# Side-chain replacements in an antibody Fv directed at a DUF2007 domain

The target, a DUF2007 domain-containing protein from the Terrabacteria group: MARPKTLVAAAEFDDRSQAEEAWALLNDAGIPANVETDPGPLGRRVVSRVFVHRRDLDEAQRVLTPYVTGLG

The starting antibody Fv: VH: QVQLPESGPRLVKPSETLSLTCSVSGESITNKHYAWTWIRQHPGKGLEWIGNIYSKGVRIYSPSLKTRLTISIDTSKNQFYLRLNSATAADTAVYYCARILIIKLSPMIVLQSMDVWGQGTTVTVSS VL: DIVMTQSPLSLPVTPGEPASISCRSSQSVVESDGNNFLDWYLQKPGQSPQLLIYLASNRFSGVPDRFSGSGSGTYFTLKISRVEAEDVGVYYCMQSIKNPWTFGQGTKVEIK

Predicted starting complex, target first:
Amino acid sequence: MARPKTLVAAAEFDDRSQAEEAWALLNDAGIPANVETDPGPLGRRVVSRVFVHRRDLDEAQRVLTPYVTGLG
Amino acid sequence: QVQLPESGPRLVKPSETLSLTCSVSGESITNKHYAWTWIRQHPGKGLEWIGNIYSKGVRIYSPSLKTRLTISIDTSKNQFYLRLNSATAADTAVYYCARILIIKLSPMIVLQSMDVWGQGTTVTVSS
Amino acid sequence: DIVMTQSPLSLPVTPGEPASISCRSSQSVVESDGNNFLDWYLQKPGQSPQLLIYLASNRFSGVPDRFSGSGSGTYFTLKISRVEAEDVGVYYCMQSIKNPWTFGQGTKVEIK
């Protein structure tokens, strides 16, 4: 099923569990989000992405910044 | 002393993939205080941010490039990479890798500034 | 995208005299804590950029105190109190509050 064009990826992950943690943070902040796992751009690796509505992208990325910068 | 030399082919044909390597020395690419970025400078023009990669492989891309862009990391080689598919003349630029200093200002607010830059490598996309 | 507009684009200076560069953003670069997510970078001739100022007014380590940054919201200024020959190059402001991160078009400072 094709992804609606109004949905955009806020971040890309190698690990689906990290994408699901990001999804939980967005959900806690009241931002609707979906996790999808797809082949990468060249089909060489599996990637997970968290998608939000385009209008929410700025807020979503702001909410995710502490998480992505704190991954150690 | 931290250094970030860029390497890769200097000439890329249109429609082919532009591929670059940033070799990080003097610092572990997995250090929690840092993230890694690619920035390019077009001929006679200013700077354009391309995207970031964090030590665990999380990527955030510029919207204008994201459909053609892959940034990846190899912690065992202390390197990170840029791949840009379907190259055109518009991709001709000097490419820099840089270290992002991560400063936690509060639990919710984080500053990211580029405190160390590579020397830059020129890539020309031409037939 | 947040558009960063610098003025002037070219700034010929006499050594020993002050210089001032402005940067205007099309949207606020202020975070909820009041910090301005505005950096200044200098690219000297033949070199890569180097960080000068972060959070609008904080000098990065090793940057001489003749450099100072000020401003808030959408308007920012970088000042050099007494220009030295080593200060020539292109100065860029950059915002990091919104994806994509964007730079000003640059201000070329040169000795006249």

Every structure and outcome described here is a computed prediction, with no experimental measurement behind it. Binder residues carry the prefix HC (heavy chain) or LC (light chain), and residues without a prefix belong to the target. Numbering runs sequentially along each chain and follows no antibody convention.

The site combines helical residues between L57 and T69, the G70–L71–G72 tail, and a strand carrying A10 to F13, followed by D14. In the starting design, CDR-H2 lies against the strand, the end of the helix and the tail, with HC R59 forming salt bridges to E12 and D14. CDR-H3 gathers around T69, and the light chain meets D58, Q61 and R62. Each candidate is compared with the baseline, the best design up to that point.

## 1. HC S55A/K56W

This pair of CDR-H2 replacements makes the Fv far less likely to bind, by the model. In the baseline, HC S55 hydrogen-bonds to the backbone of L71 and HC K56 rests against G72. Alanine removes the hydroxyl, while tryptophan puts a rigid, bulky ring in place of a flexible charged chain. Either could disturb the fit at the tail, but the candidate has no reliable predicted pose to inspect. The starting design remains the baseline.

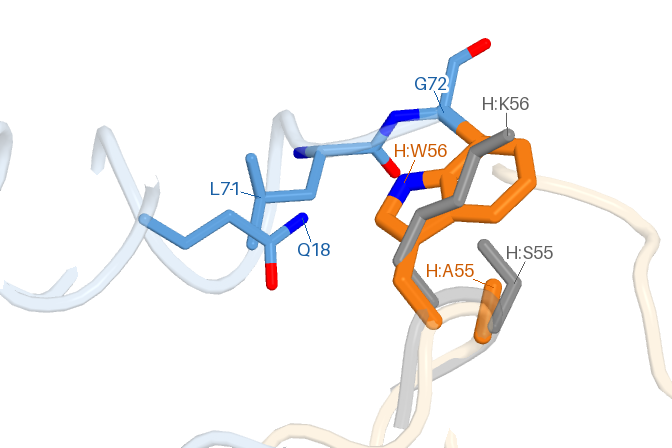
HC S55A/K56W near target Q18, L71 and G72, with old side chains in gray, new ones in orange and target residues in blue. These views use one predicted model apiece and draw its polar contacts as dashes; the text goes by what most predictions agree on, which may be fewer bonds.

## 2. HC I60L

With HC I60L in CDR-H2, the model finds binding less likely. The isoleucine only grazes A10, A11, Q61 and V68, whereas leucine packs against A11. The closer contact brings no benefit, and the contacts do not explain the decline. Isoleucine stays.

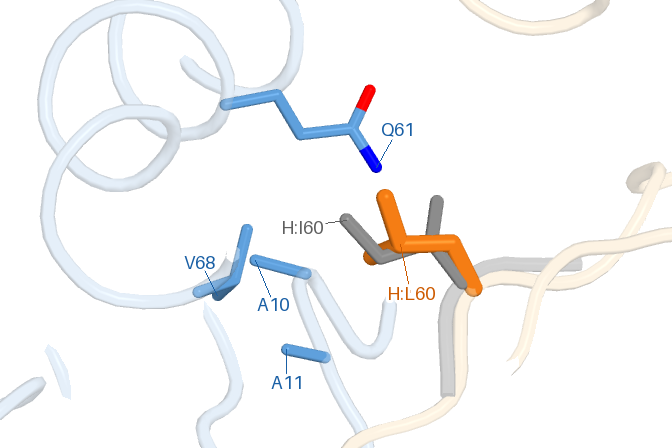
HC I60L beside target A10, A11, Q61 and V68.

## 3. LC K98Y

LC K98Y, in CDR-L3, leaves the predicted likelihood of binding about the same. Lysine packs against D58 and forms a salt bridge with it, and tyrosine keeps the packing without the charge pair. The salt bridge therefore seems dispensable, or is offset by what the ring supplies. The baseline is unchanged.

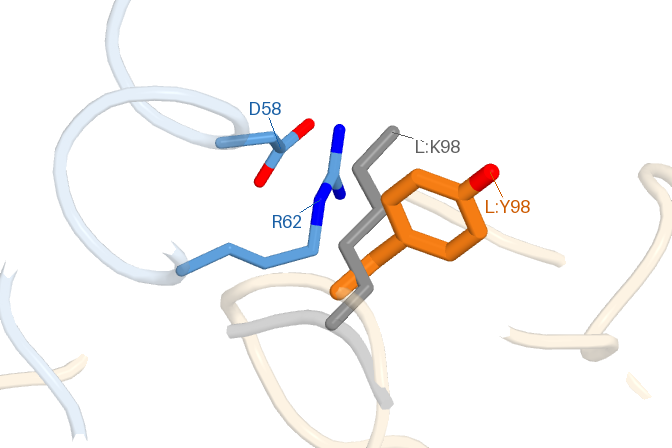
LC K98Y with target D58 and R62.

## 4. HC M108L/V110Y

The candidate carrying HC M108L/V110Y in CDR-H3 is more likely to bind, by the model. HC M108 barely reaches P66, while leucine packs against both R62 and P66. HC V110 touches T69, but the longer tyrosine lies across T65, P66 and L71 and hydrogen-bonds to the backbone of G72. Elsewhere, HC I60 now packs against A11.

Aromatic rings often sit well against proline, and this one plausibly ties the helix to the tail. The comparison cannot divide the gain between the two replacements. Both enter the baseline.

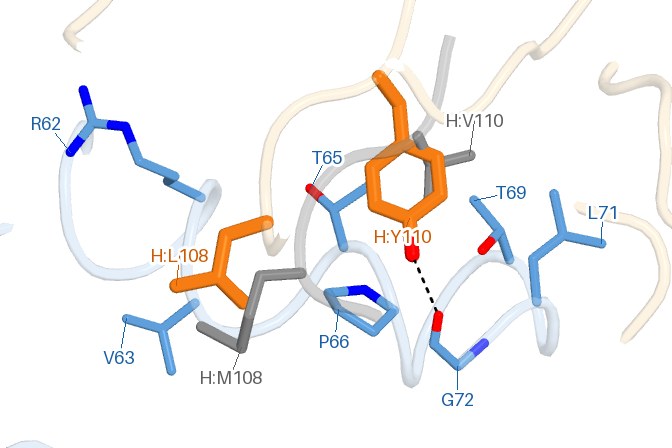
HC M108L/V110Y against target R62, T65, P66, T69, L71 and G72.

## 5. HC I102R/LC N99F

Combining HC I102R in CDR-H3 with LC N99F in CDR-L3 makes predicted binding far less likely. In the baseline, HC I102 packs against T69 and L71, and LC N99 lightly brushes D58 and Q61. Arginine brings a charge to a largely nonpolar contact, and phenylalanine brings a hydrophobic ring to a polar one. Both are plausible mismatches, but the model cannot place this candidate with confidence, and neither replacement is kept.

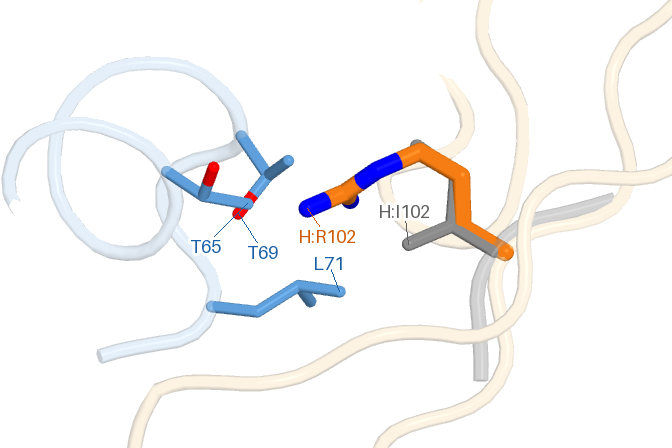
HC I102R, laid onto the earlier design's pose, with target T65, T69 and L71.

## 6. HC K32S/L108M

HC K32S/L108M lowers the modelled likelihood of binding. In CDR-H1, HC K32 packs against L71, whereas the short serine only skims T69 and L71. The returning methionine at HC 108 contacts V63 and P66, in place of leucine's R62 and P66. Reduced cover over L71 is a reasonable explanation, although the methionine may also contribute. The baseline retains lysine and leucine.

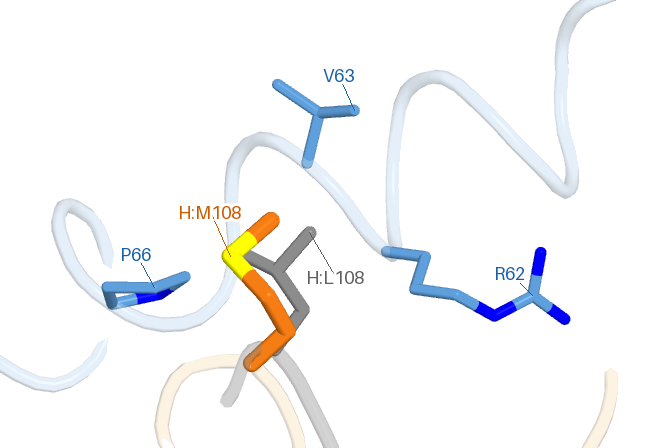
HC L108M near target R62, V63 and P66.

## 7. HC Y110W

Tryptophan in place of HC Y110 yields a candidate that the model judges far less likely to bind. The larger ring still packs against T65, P66 and L71, but the hydrogen bond to the G72 backbone disappears. HC K104 also loses its hydrogen bond to that backbone, and HC I102 loses contact with L71. Aromatic packing alone appears insufficient, and tyrosine's shape and hydroxyl may help hold the tail where neighbouring residues can reach it. Tyrosine is retained.

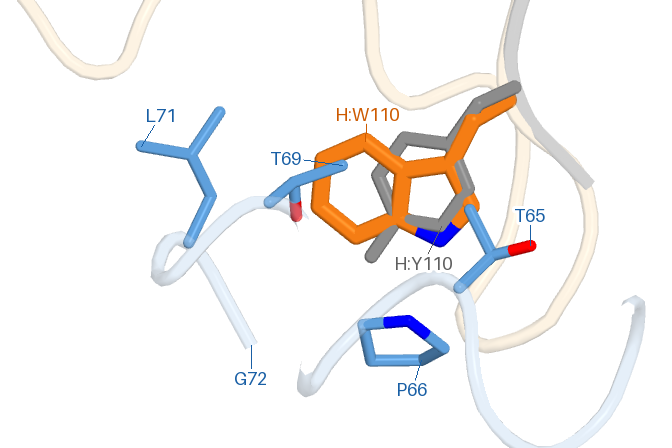
HC Y110W among target T65, P66, T69, L71 and G72.

## 8. HC Y54F

By the model, HC Y54F in CDR-H2 makes the Fv more likely to bind. Both rings pack against V68 and T69, so the contacts do not account for the difference. One possibility is that the tyrosine hydroxyl gives up water on binding without finding a partner, a cost that phenylalanine avoids. HC F54 joins the baseline.

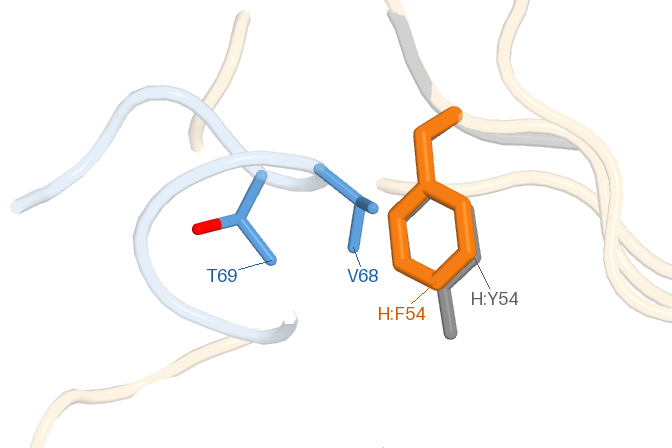
HC Y54F against target V68 and T69.

## 9. LC K98Y

On the present baseline, LC K98Y raises the predicted likelihood of binding. As in candidate 3, tyrosine keeps the packing on D58 and gives up the salt bridge. This time HC K32 also gains a hydrogen bond to the backbone of G70, in another part of the interface.

The baseline has acquired HC Y54F/M108L/V110Y since the earlier, neutral result, so the value of this tyrosine seems to depend on its surroundings. A small shift in how the Fv sits could be responsible, as the local contacts offer no explanation. The replacement is carried forward.

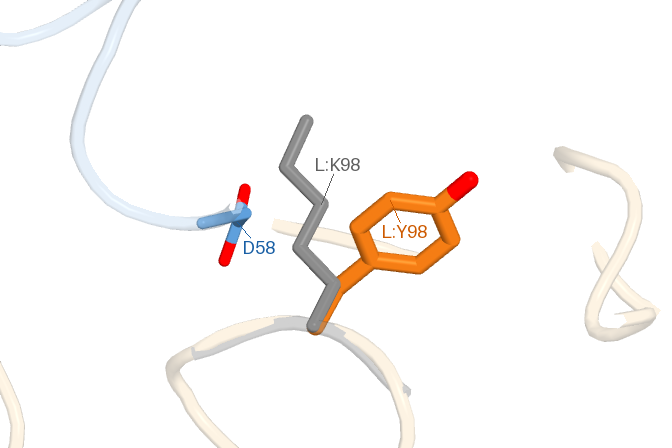
LC K98Y beside target D58.

## 10. HC Y110A

Binding becomes far less likely in the model with HC Y110A. Alanine retains only a faint contact with T65, giving up the packing on P66 and L71 and the hydrogen bond to G72. Backbone hydrogen bonds from HC K32 to G70, HC K56 to Y67 and HC K104 to G72 also vanish, and a new one between the HC K56 backbone and Q18 does not compensate.

Together with the tryptophan result, this suggests that HC Y110 organizes the contacts around the tail, a job that neither the smaller nor the larger side chain performs. It stays in the baseline.

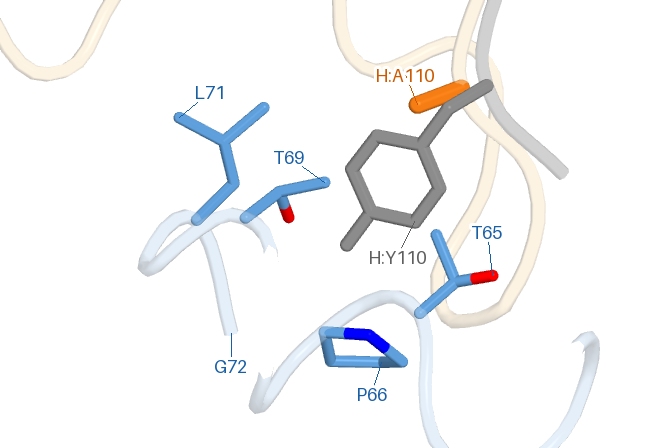
HC Y110A with target T65, P66, T69, L71 and G72.

## 11. HC F54L

The HC F54L candidate is far less likely to bind, according to the model. Phenylalanine packs against V68 and T69, while the leucine variant yields no dependable pose. Since tyrosine and phenylalanine both support this contact, the position probably needs the reach and flat face of a ring as well as hydrophobicity. Phenylalanine remains.

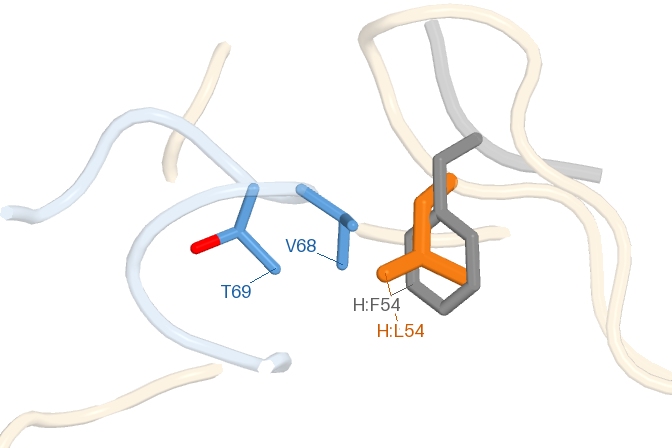
HC F54L near target V68 and T69.

## 12. LC N99Y

LC N99Y sharply reduces the predicted likelihood of binding. In this baseline, asparagine packs against L57 and Q61 and hydrogen-bonds to Q61, while its backbone hydrogen-bonds to D58. Tyrosine preserves only the packing on Q61. HC K32 and HC K56 lose their hydrogen bonds to the G70 and Y67 backbones, and HC I60 leaves Q61.

New packing of HC Y110 on T69 and LC Y98 on R62 does not make up for these losses. A compact polar residue seems to fit best, consistent with the result for phenylalanine in candidate 5, although that replacement was not tested alone. Asparagine is kept.

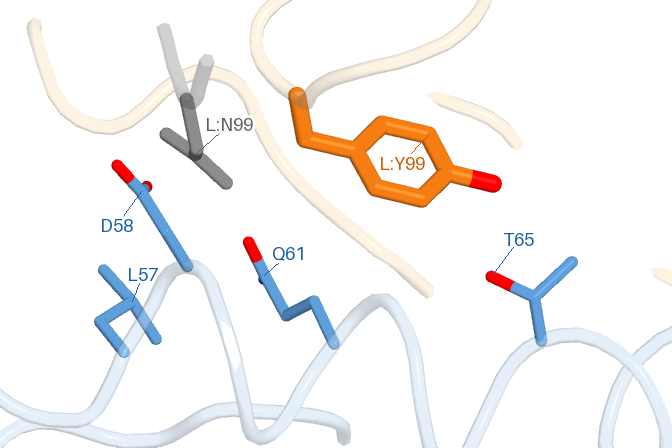
LC N99Y with target L57, D58, Q61 and T65.

## 13. HC R59Q/L108W

With HC R59Q/L108W, the model rates the Fv far less likely to bind. HC R59 packs against E12, pairs with it backbone to backbone, and forms salt bridges with E12 and D14, despite the like charge of R45 nearby. Glutamine could keep the backbone pairing but not the salt bridges. Tryptophan, meanwhile, may crowd the spot where HC L108 now meets V63 and P66. No trustworthy pose emerges to separate these explanations, and the baseline stands.

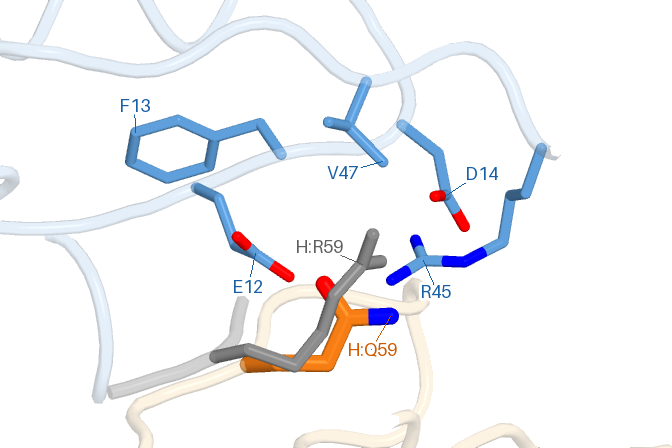
HC R59Q near target E12, F13, D14, R45 and V47.

## 14. HC I102L/LC E31D

The chemically conservative pair HC I102L/LC E31D leaves the candidate far less likely to bind, by the model. Leucine maintains isoleucine's packing on T69 and L71. In CDR-L1, LC E31 packs against R62 and forms a salt bridge with it, whereas aspartate makes no stable contact with the target. The contacts point to a carboxylate that falls one methylene short, though an effect of the leucine cannot be excluded. Neither is adopted.

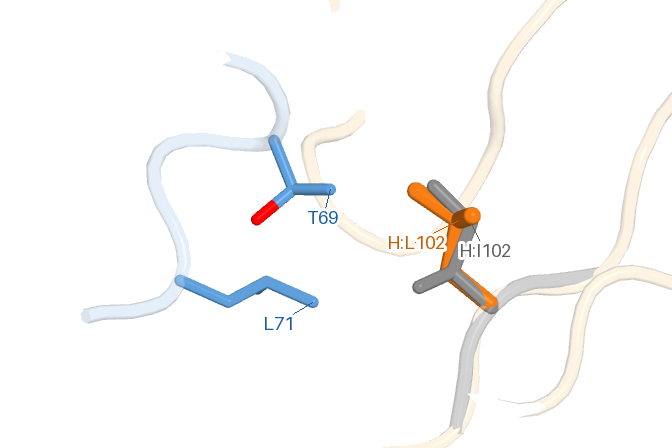
HC I102L against target T69 and L71.

## 15. HC I102N/LC Y98R

Predicted binding is far less likely for HC I102N/LC Y98R, and the model settles on no convincing pose. Asparagine puts a polar amide where isoleucine packs against T69 and L71. Arginine replaces the ring lying on D58 and could pair with that residue, though it might also be repelled by R62. Lysine at LC 98 was compatible with a defined interface, so the lost nonpolar packing is a plausible cause, but it is not isolated. The baseline does not change.

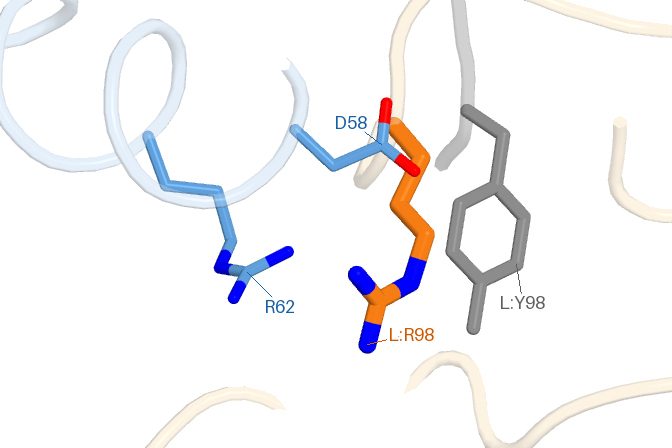
LC Y98R near target D58 and R62.

## 16. HC Q112S

HC Q112S in CDR-H3 gives an Fv that is less likely to bind in the model. Glutamine makes only marginal contact with T65, and serine has no persistent contact with the target. LC E31 also stops packing against R62, which suggests that the glutamine supports the interface indirectly. It is retained.

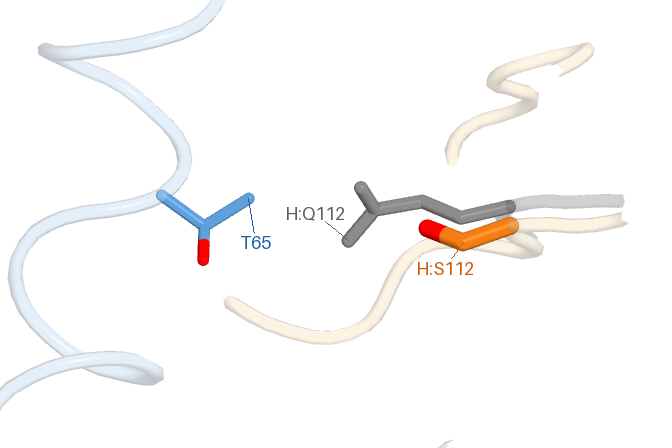
HC Q112S beside target T65.

## The resulting design and what the predictions favor

The best design is candidate 9, which carries HC Y54F/M108L/V110Y and LC K98Y. By the model it is far more likely to bind than the starting Fv, and its interface is predicted with confidence.

Its sequence: VH: QVQLPESGPRLVKPSETLSLTCSVSGESITNKHYAWTWIRQHPGKGLEWIGNIFSKGVRIYSPSLKTRLTISIDTSKNQFYLRLNSATAADTAVYYCARILIIKLSPLIYLQSMDVWGQGTTVTVSS VL: DIVMTQSPLSLPVTPGEPASISCRSSQSVVESDGNNFLDWYLQKPGQSPQLLIYLASNRFSGVPDRFSGSGSGTYFTLKISRVEAEDVGVYYCMQSIYNPWTFGQGTKVEIK

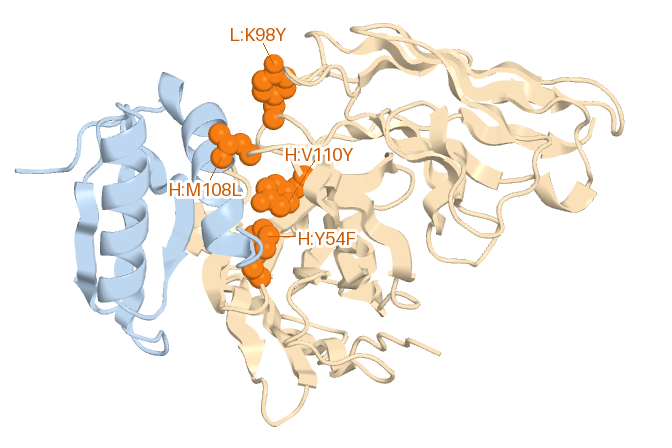
The whole final complex, with the target in pale blue, the binder in pale orange and side chains that differ from the start as orange spheres.

The predictions favor close packing over the end of the target's helix, combined with hydrogen bonds to its tail. The clearest preferences are for tyrosine at HC 110, spanning T65, P66 and L71 and bonding to G72, and phenylalanine at HC 54, against V68 and T69. Around them, the favored design places aliphatic side chains at HC 58, HC 102 and HC 108, covering F13, V63, P66, V68, T69 and L71. Lysines at HC 32, HC 56 and HC 104 hydrogen-bond to the backbone at G70, Y67 and G72. These supporting positions were changed only in pairs or not at all, so their requirements are less certain.

On the polar parts of the site, the model favors a compact asparagine at LC 99 for Q61 and, in the improved background, tyrosine over lysine at LC 98 against D58. It also supports keeping HC I60 and HC Q112. Paired replacements suggest retaining arginine at HC 59 for E12 and D14, and the full length of glutamate at LC 31 for R62.

The changes to avoid, on these predictions, are enlarging or truncating HC Y110, removing the ring at HC 54 and placing a bulky aromatic at LC 99. More tentatively, they also weigh against polar or charged residues at HC 102 and against removing the charge at HC 59 or shortening LC E31.